# Fitting an antibody to the acidic helices of a lactose EIIA protein

How do you grip a surface that is both charged and greasy? This site on the Enterococcus PTS system lactose-specific EIIA component is mostly helical, with glutamates and aspartates scattered among alanines, leucines and a tyrosine. Covering the nonpolar side chains means also approaching carboxylates, which are costly to strip of water.

Target sequence: MMGFQIIGVAGDAFDYFFEGARLYLTDEKEAAEESIKAGQALLAQVHTLQTKLIQAEANEEEVPYSVIMSHAQDHLTIAISWGRYCELLLQGGNVHA

Starting antibody Fv: VH: EVQLEQSGAELMKPGASVKISCKATGYTSRTYYMEWIKQRPGHSLEWIGEIFSRINEAYYNEKVKGKVTFTADASSNTAYMQLSSLTSEDSAVYYCARTTPTHEYWGQGTTLTVSS VL: DIELTQSPATLSVTPGDSVSLSCRASQSVRKYVHWYQQKSHESPRLLIKYAKKLDSGIPSRFSGSGSGTDFTLSINSVETEDFGVYFCQQRDSKPKTFGGGTKLDIK

The predicted pose of the binder on its target:
């Protein structure tokens, strides 16, 4: 079921981003970058699935709605937001010279 | 503590296919990369590629393109590497390694011998 | 592919000696080099992560240094259990290539 797949993968992406932020804050910047890249890879896969749903709705195809799918979108939004925060962390390290 | 248990040694004929397994035990974990490494006798380590376990997304070294297929079964915590069209060049020890940014675990190795 | 050149190929030492093993990358890999030890008939054992970070449980006589293209693994006061083959690996880009190894032998 796509909703549970999105929840699982988006949750894993969030975990990588959170660990990446923690690693950055403890001055383990190489491990942080690897953790953030892993989160970004997972997020790209979920975003591809999400784009297919949006295109199906735009083409007037039937797209099922469910509480699980709505919950999956919430997990995805959280993961996206943390991904952007992690990008700022990596950029902030570059501007402190 | 995570342990990786690989399937046993294989003796194969040229042209056959073989599937090597790598099962993680010791705890339930989040999504991970499973990496595969080849070591021929008298040679260095050769990175074959990796699979991202939950989504079965794989990256292969170009040197093994068409030879190797990775799969993973998250419900059993097991990753698989299939080698096809075996030749004597495929005789080696194959390792699996589970990596995260902070931890790395290695399997015990699986010896593959390809002889006529 | 990023090529890693390890030198020397073989290093013969007496226990108690201090040694340095070199790994040179064909292009910058920043600090994304890991070091491994492999004993006969065993899996590789991770020693050093990200050029200089000692893995958990690894004795402090091991240390790593370097950035960019030139990396060094140092062993201060070699012990008998340290003999084996040492590999560097770059993890900055795929494929995550290994060096050819340095064999540390007893003199």
């Amino acid at each position: 079921m796509m909703g549970f797949q999105i929840i699982g993968v988006a949750g894993d992406a969030f975990d990588y981003f959170f660990e990446g932020a923690r690693l950055y804050l403890t001055d383990e910047k190489e491990a942080a970058e690897e953790s953030i890249k892993a989160g970004q890879a997972l997020l790209a896969q979920v975003h591809t699935l999400q784009t297919k749903l949006i295109q199906a709705e735009a083409n007037e195809e039937e797209v099922p709605y469910s509480v699980i799918m709505s919950h999956a979108q919430d997990h995805l939004t959280i993961a996206i937001s943390w991904g952007r925060y992690c990008e700022l962390l990596l950029q902030g390290g570059n501007v402190h010279a | 503590e995570v342990q990786l248990e690989q399937s046993g040694a294989e003796l194969m004929k040229p042209g056959a296919s073989v599937k090597i397994s790598c099962k993680a035990t010791g705890y339930t974990s989040r999504t991970y990369y499973m990496e595969w490494i080849k070591q021929r006798p008298g040679h260095s380590l050769e990175w074959i590629g990796e699979i991202f376990s939950r989504i079965n997304e794989a990256y292969y070294n170009e040197k093994v393109k068409g030879k190797v297929t990775f799969t993973a079964d998250a419900s059993s915590n097991t990753a698989y590497m299939q080698l096809s069209s075996l030749t004597s060049e495929d005789s080696a020890v194959y390792y699996c390694a589970r990596t995260t940014p902070t931890h790395e675990y290695w399997g015990q190795g699986t010896t593959l011998t390809v002889s006529s | 592919d990023i090529e890693l050149t390890q030198s020397p190929a073989t290093l013969s030492v007496t226990p108690g000696d201090s040694v340095s093993l070199s790994c040179r990358a064909s292009q910058s890999v920043r600090k994304y080099v890991h070091w491994y030890q492999q004993k006969s008939h065993e899996s590789p054992r991770l020693l050093i992560k990200y050029a200089k970070k000692l893995d958990s449980g690894i004795p402090s006589r091991f240390s790593g240094s370097g950035s960019g293209t030139d990396f060094t693994l140092s062993i201060n006061s070699v012990e008998t259990e340290d003999f084996g083959v040492y590999f560097c690996q770059q993890r900055d880009s795929k494929p995550k290539t290994f060096g050819g190894g340095t064999k540390l032998d007893i003199k």

Binder residues are labelled heavy or light and numbered sequentially along each chain. Each mutant is built on the best design so far, the reference, and compared with it. All structures and binding outcomes here are computed rather than measured.

## 1. Heavy R30Y + heavy R54N + light Y32H

Would these swaps give a better predicted binder?

Result: No, a worse one. Heavy N54 reduces a salt bridge with target D12 to a hydrogen bond. Light H32 keeps the hydrogen bond to target E33 but stops packing against E34. Heavy Y30 settles against target D15, apparently too little compensation.

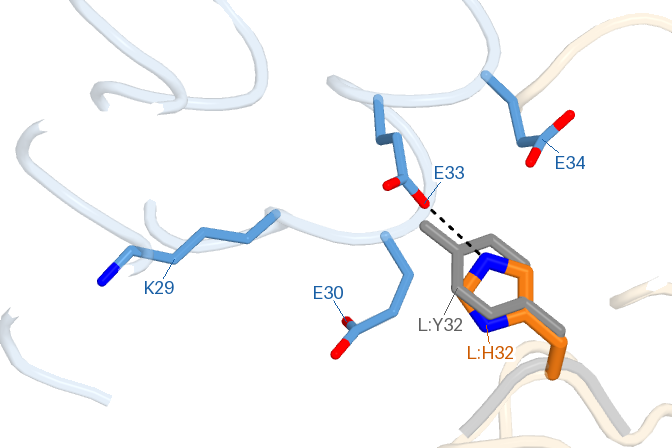
Light Y32H beside target E30, E33 and E34, with the old side chain gray, the new one orange and target residues blue. Dashes in these pictures mark polar contacts in a single prediction; the text counts only contacts that most of the models share.

## 2. Heavy R54T + heavy I55L + heavy T102L

Is predicted binding lower or higher after these swaps?

Result: Lower. Heavy L55 adds target A41 and L42 to its contact with Q45, and heavy L102 stays against target L23. Heavy T54, however, only grazes target D12 and L42. Losing a salt bridge with no new charge pair in return may outweigh the extra packing.

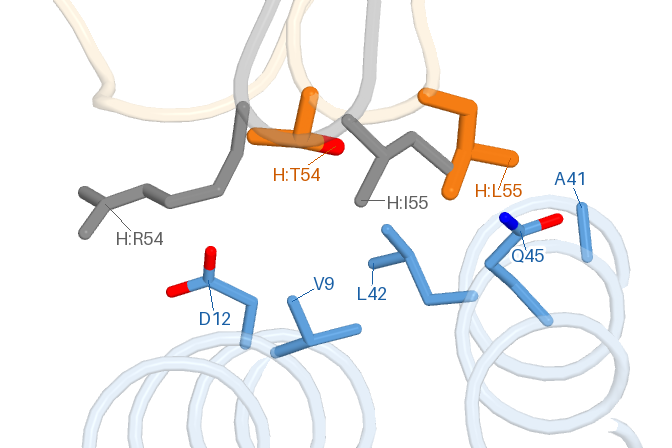
Heavy I55L and R54T near target D12, A41, L42 and Q45.

## 3. Heavy Y33S + light R30H + light Y32V

Does this mutant retain, exceed or fall short of the reference's predicted binding?

Result: It falls far short, and no reliable complex emerges. In the reference, light R30 forms a salt bridge with target E33, light Y32 lies across target E30 and E34, and heavy Y33 brushes target A38 and A41. The shorter replacements plausibly cannot reach these partners.

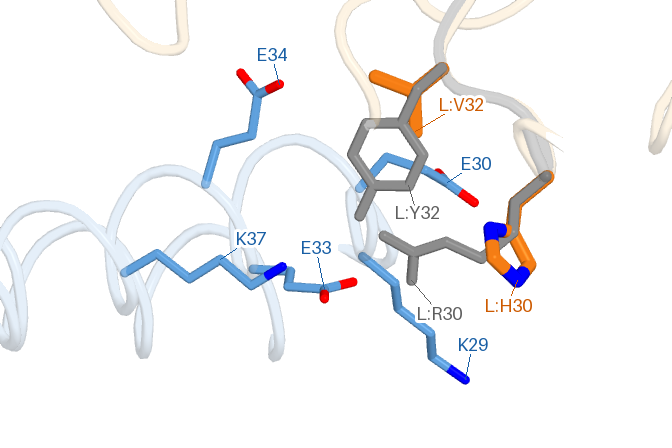
Light Y32V and R30H, laid onto the reference pose, near target E30, E33, E34 and K37.

## 4. Light Y32M + light Y50I

Would exchanging both tyrosines improve predicted binding?

Result: No, it is far worse, with no dependable pose. Both rings normally lie against target E30 and E34, with light Y32 hydrogen bonding to target E33 and light Y50 to target E34. Methionine and isoleucine offer neither flat faces nor hydroxyls, probably a poor match for these glutamates.

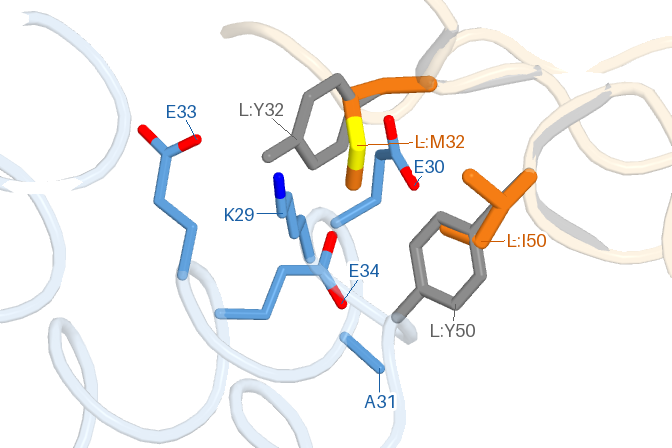
Light Y32M and Y50I, superimposed on the reference pose, beside target E30, A31, E33 and E34.

## 5. Heavy T31N + light Y50E + light K53Y

Does modelled binding rise or fall with this trio?

Result: It falls steeply, and the binder's placement is uncertain. Light K53Y removes the charge that pairs with target E28, while light Y50E puts an acid where target E30 and E34 sit, so repulsion is a reasonable suspect. Heavy T31N also alters a hydrogen-bond partner of target D12.

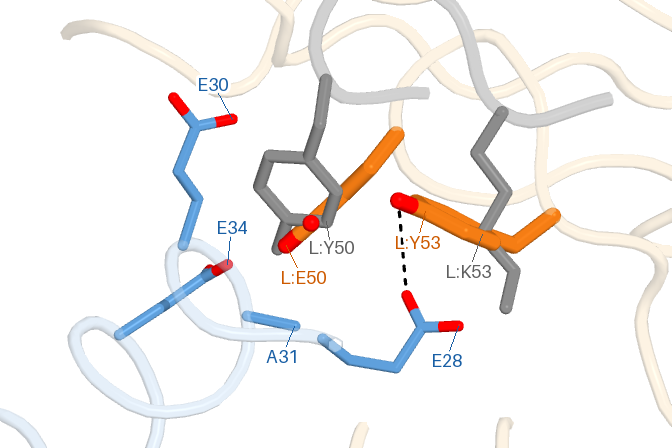
Light Y50E and K53Y with target E28, E30, A31 and E34.

## 6. Heavy P101L + light R30K + light Y50W

Does this mutant match, beat or trail the reference in predicted binding?

Result: It trails badly, without a trustworthy pose. Heavy P101 normally nestles against target Y16, E34 and S35, and leucine would add bulk while loosening the loop. The light swaps preserve charge and aromatic character but change shape, which suggests that chemical class alone may be insufficient.

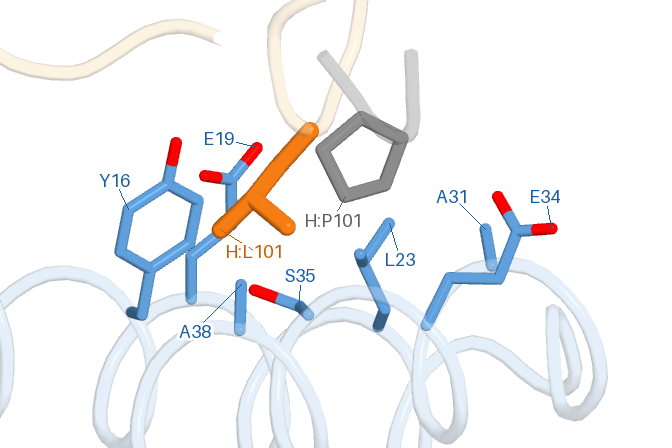
Heavy P101L, placed on the reference pose, among target Y16, A31, E34 and S35.

## 7. Heavy F52Y + heavy P101F + light Y32R

Should we expect a better binder from this combination?

Result: No, a far worse one is predicted, with no credible docking. Heavy F52Y adds a hydroxyl to a ring that packs against target Y16 and L42, and heavy P101F may crowd the target helices. Light R32 looks complementary to the target's glutamates, but does not rescue the combination.

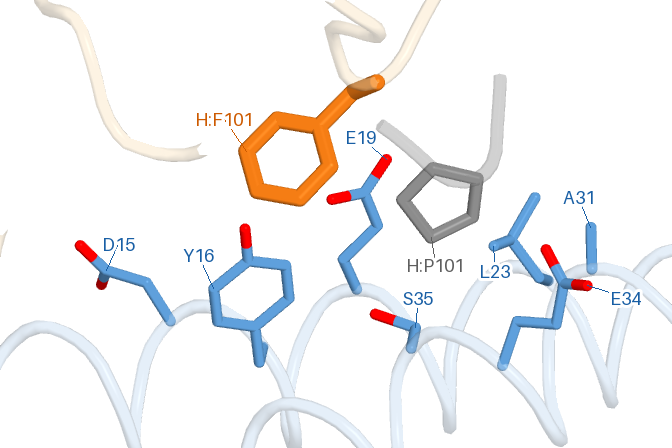
Heavy P101F, overlaid on the reference pose, near target Y16, E19, E34 and S35.

## 8. Heavy R30Y + heavy T31V

Is computed binding lower or higher after this pair?

Result: Neither; it is essentially the same, and the reference stays. Heavy V31 trades a hydrogen bond to target D12 for packing on D12 and Y16, while keeping the backbone hydrogen bond to Y16. Heavy Y30 gives up only glancing contacts. The threonine hydroxyl seems dispensable.

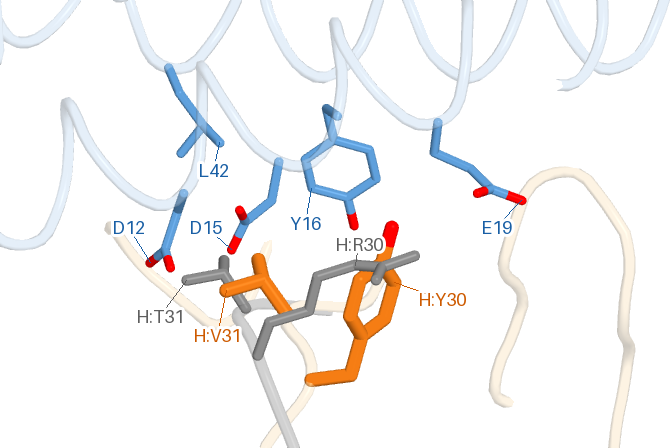
Heavy T31V and R30Y beside target D12, D15 and Y16.

## 9. Heavy T31I + light Y50N

Does predicted binding hold, improve or decline here?

Result: It declines sharply, leaving the pose unresolved. Heavy I31 resembles the valine just tolerated, so suspicion leans toward light N50. Asparagine can form hydrogen bonds, but is probably too small to cover target E30, A31 and E34 as tyrosine does.

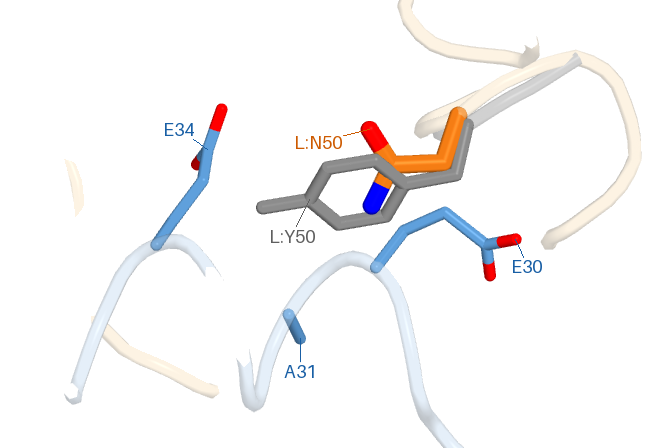
Light Y50N, laid onto the reference pose, with target E30, A31 and E34.

## 10. Light R30Y + light Y32R + light Y50K

Would these light-chain swaps make a better predicted binder?

Result: No, a much worse one that cannot be placed reliably. The mutant brings extra positive charge to an acidic patch, yet removes the arginine paired with target E33 and both rings covering target E30 and E34. Net charge appears to be no substitute for fit.

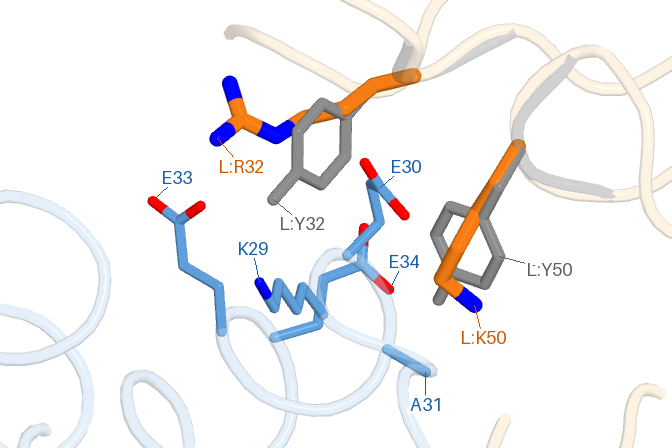
Light Y50K and Y32R, set on the reference pose, near target E30, E33 and E34.

## 11. Heavy S29R + light Y32F

Is modelled binding weaker or stronger with these swaps?

Result: Stronger, and both enter the new reference. Light F32 loses the hydrogen bond to target E33 but packs along E30, E33 and E34. Glutamate has a nonpolar stem, so the ring may matter more than its hydroxyl. Heavy R29 makes no lasting contact, though its charge could help from a distance; the two effects cannot be separated.

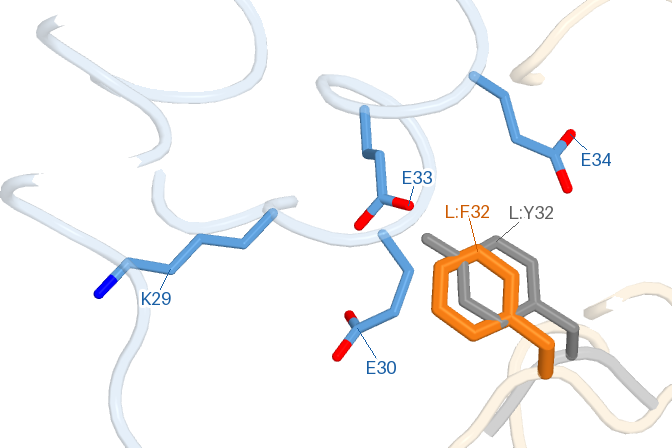
Light Y32F beside target E30, E33 and E34.

## 12. Heavy F52L + light Y50E

Does this mutant retain, exceed or fall short of the new reference's predicted binding?

Result: It falls well short, with no convincing complex. In the reference, heavy F52 covers a nonpolar patch of target Y16, A38, A41 and L42, which leucine may fill less well. Light E50 again sets an acid among acids.

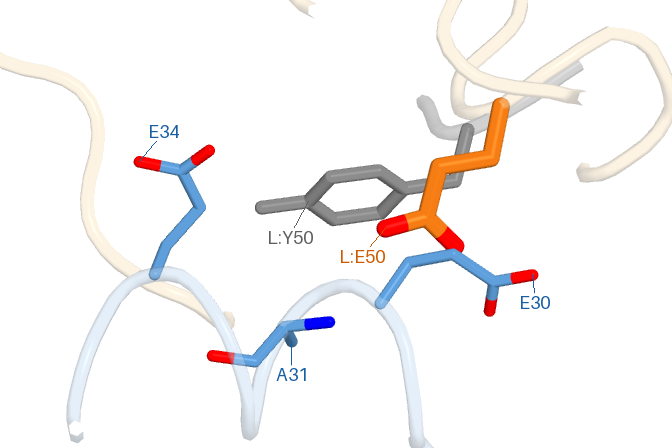
Light Y50E with target E30, A31 and E34.

## 13. Heavy F52L + light Y50S

Would this pairing be expected to bind better than the reference?

Result: No, it is predicted to be far worse, again without a settled pose. Serine is neutral, so repulsion cannot explain both this mutant and the previous one. Their shared loss of two aromatic rings is a likelier cause.

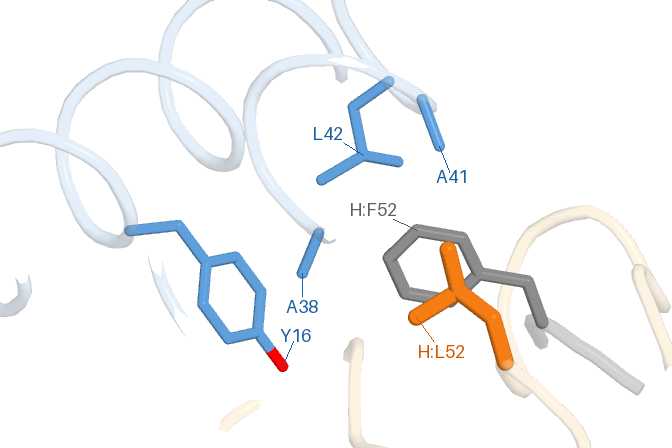
Heavy F52L among target Y16, A38, A41 and L42.

## 14. Heavy Y33I + light R30S + light F32V

Do these swaps lower or raise predicted binding?

Result: They lower it greatly, and the docking is unreliable. Light S30 cannot form the salt bridge to target E33, and light V32 has much less surface to lay along the target's glutamates. Heavy Y33 only skims target A38 and A41, making the light swaps the more obvious suspects.

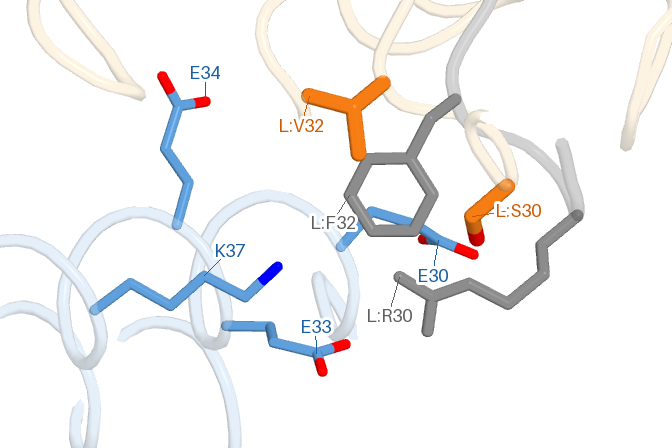
Light F32V and R30S near target E30, E33, E34 and K37.

## 15. Heavy I55M + heavy P101F + light R30K

Does this mutant equal, surpass or lag the reference in computed binding?

Result: It lags far behind, with no firm pose. Heavy P101 now sits against target A31, E34 and S35, where phenylalanine may not fit. The other swaps could also disturb heavy I55's packing on target L42 and Q45, and light R30's bridge to target E33.

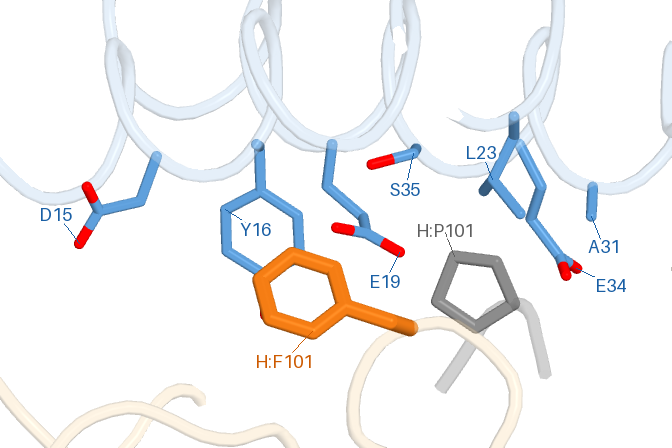
Heavy P101F with target Y16, A31, E34 and S35.

## 16. Heavy F52M + heavy R54Y + light R30M

Would this set give a better modelled binder?

Result: No, a far worse one. Heavy M52 keeps only target L42 from the patch that phenylalanine covers. Heavy Y54 leaves target D12 and L42 for V9, and light M30 loses the bridge to target E33. Even the unchanged light Y50 loses its hydrogen bond to target E34, suggesting a wider shift.

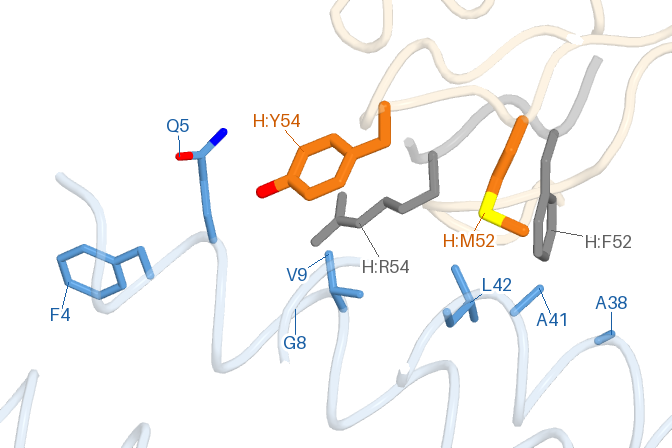
Heavy F52M and R54Y near target V9, A38, A41 and L42.

## 17. Heavy R54V + heavy E57Q + heavy A58T

Is predicted binding lower or higher after these heavy-chain swaps?

Result: Higher, and all three join the reference. Their own contacts do not explain it: heavy V54 gives up the bridge to target D12 and merely grazes V9, heavy Q57 brushes target A41 instead of Q45, and heavy T58 makes no steady contact.

Elsewhere, heavy R29 gains a salt bridge with target E19 and heavy R30 packs against target G8 and D12, while heavy T31 loses its hydrogen bond to target D12. This rearrangement may supply compensation that earlier swaps at heavy 54 lack. Removing an acid near an acidic target could also help.

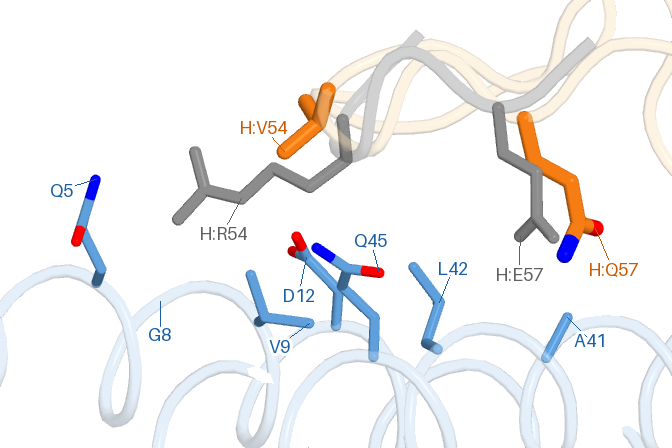
Heavy R54V and E57Q beside target V9, D12, A41 and Q45.

## 18. Heavy T31A + heavy T100L + heavy H103E

Does this mutant retain, exceed or fall short of the reference's modelled binding?

Result: It exceeds it, and all three swaps are kept. Heavy A31 loses side-chain contact with target Y16 but preserves the backbone hydrogen bond to it, along with packing on target D12 and L42. Heavy L100 lightly touches target Y16, and heavy E103 finds no steady partner. Heavy Y33 now packs against target A38, perhaps reflecting a closer fit, though no single swap can take the credit.

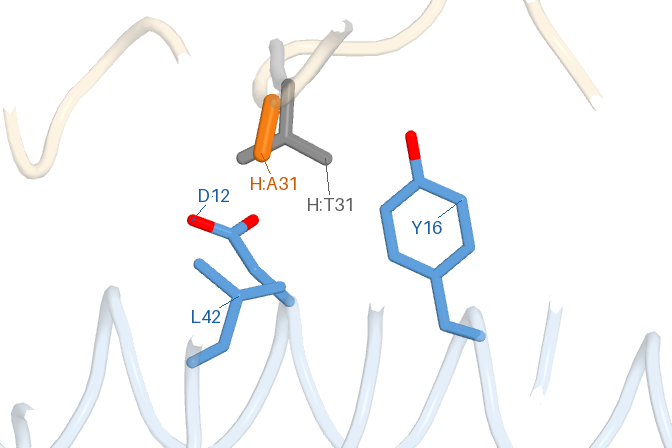
Heavy T31A with target D12, Y16 and L42.

## What this target wants from a binder

The best design is mutant 18, predicted to bind far better than the start. It carries heavy S29R + T31A + R54V + E57Q + A58T + T100L + H103E and light Y32F.

Final sequence: VH: EVQLEQSGAELMKPGASVKISCKATGYTRRAYYMEWIKQRPGHSLEWIGEIFSVINQTYYNEKVKGKVTFTADASSNTAYMQLSSLTSEDSAVYYCARTLPTEEYWGQGTTLTVSS VL: DIELTQSPATLSVTPGDSVSLSCRASQSVRKFVHWYQQKSHESPRLLIKYAKKLDSGIPSRFSGSGSGTDFTLSINSVETEDFGVYFCQQRDSKPKTFGGGTKLDIK

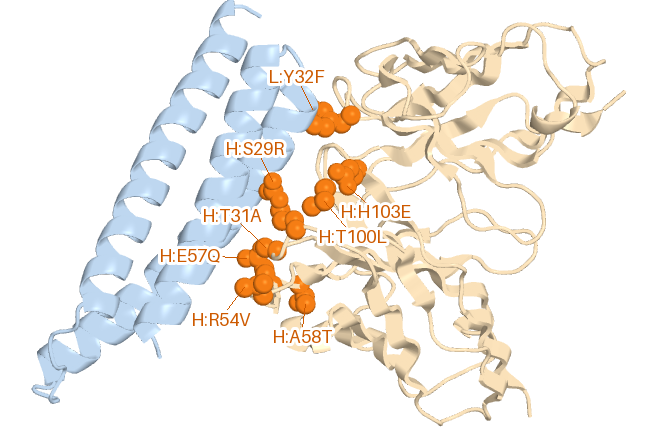
The final complex, with the target pale blue, the binder pale orange and side chains that differ from the start as orange spheres.

The predictions favor aromatic rings across the target's glutamates: phenylalanine at light 32 along target E30, E33 and E34, and tyrosine at light 50, hydrogen bonded to target E34. Positive charges flank them, with light R30 pairing with target E33 and light K53 with target E28.

On the nonpolar patch, they favor heavy F52 over target Y16, A38, A41 and L42, supported by heavy Y33 and I55. Compact heavy P101 fits against target A31, E34 and S35. Heavy 31 can be small and nonpolar while keeping its backbone hydrogen bond. Heavy 54 need not be arginine: in the final model, heavy R30 supplies the salt bridge to target D12, and heavy R29 rests on target Y16.

Because every mutant combines swaps, these preferences are inferences. Still, the predictions argue against replacing light Y50, light R30 or heavy F52, enlarging heavy P101, or putting a non-aromatic residue at light 32. They favor keeping the rings and placing positive charge around them.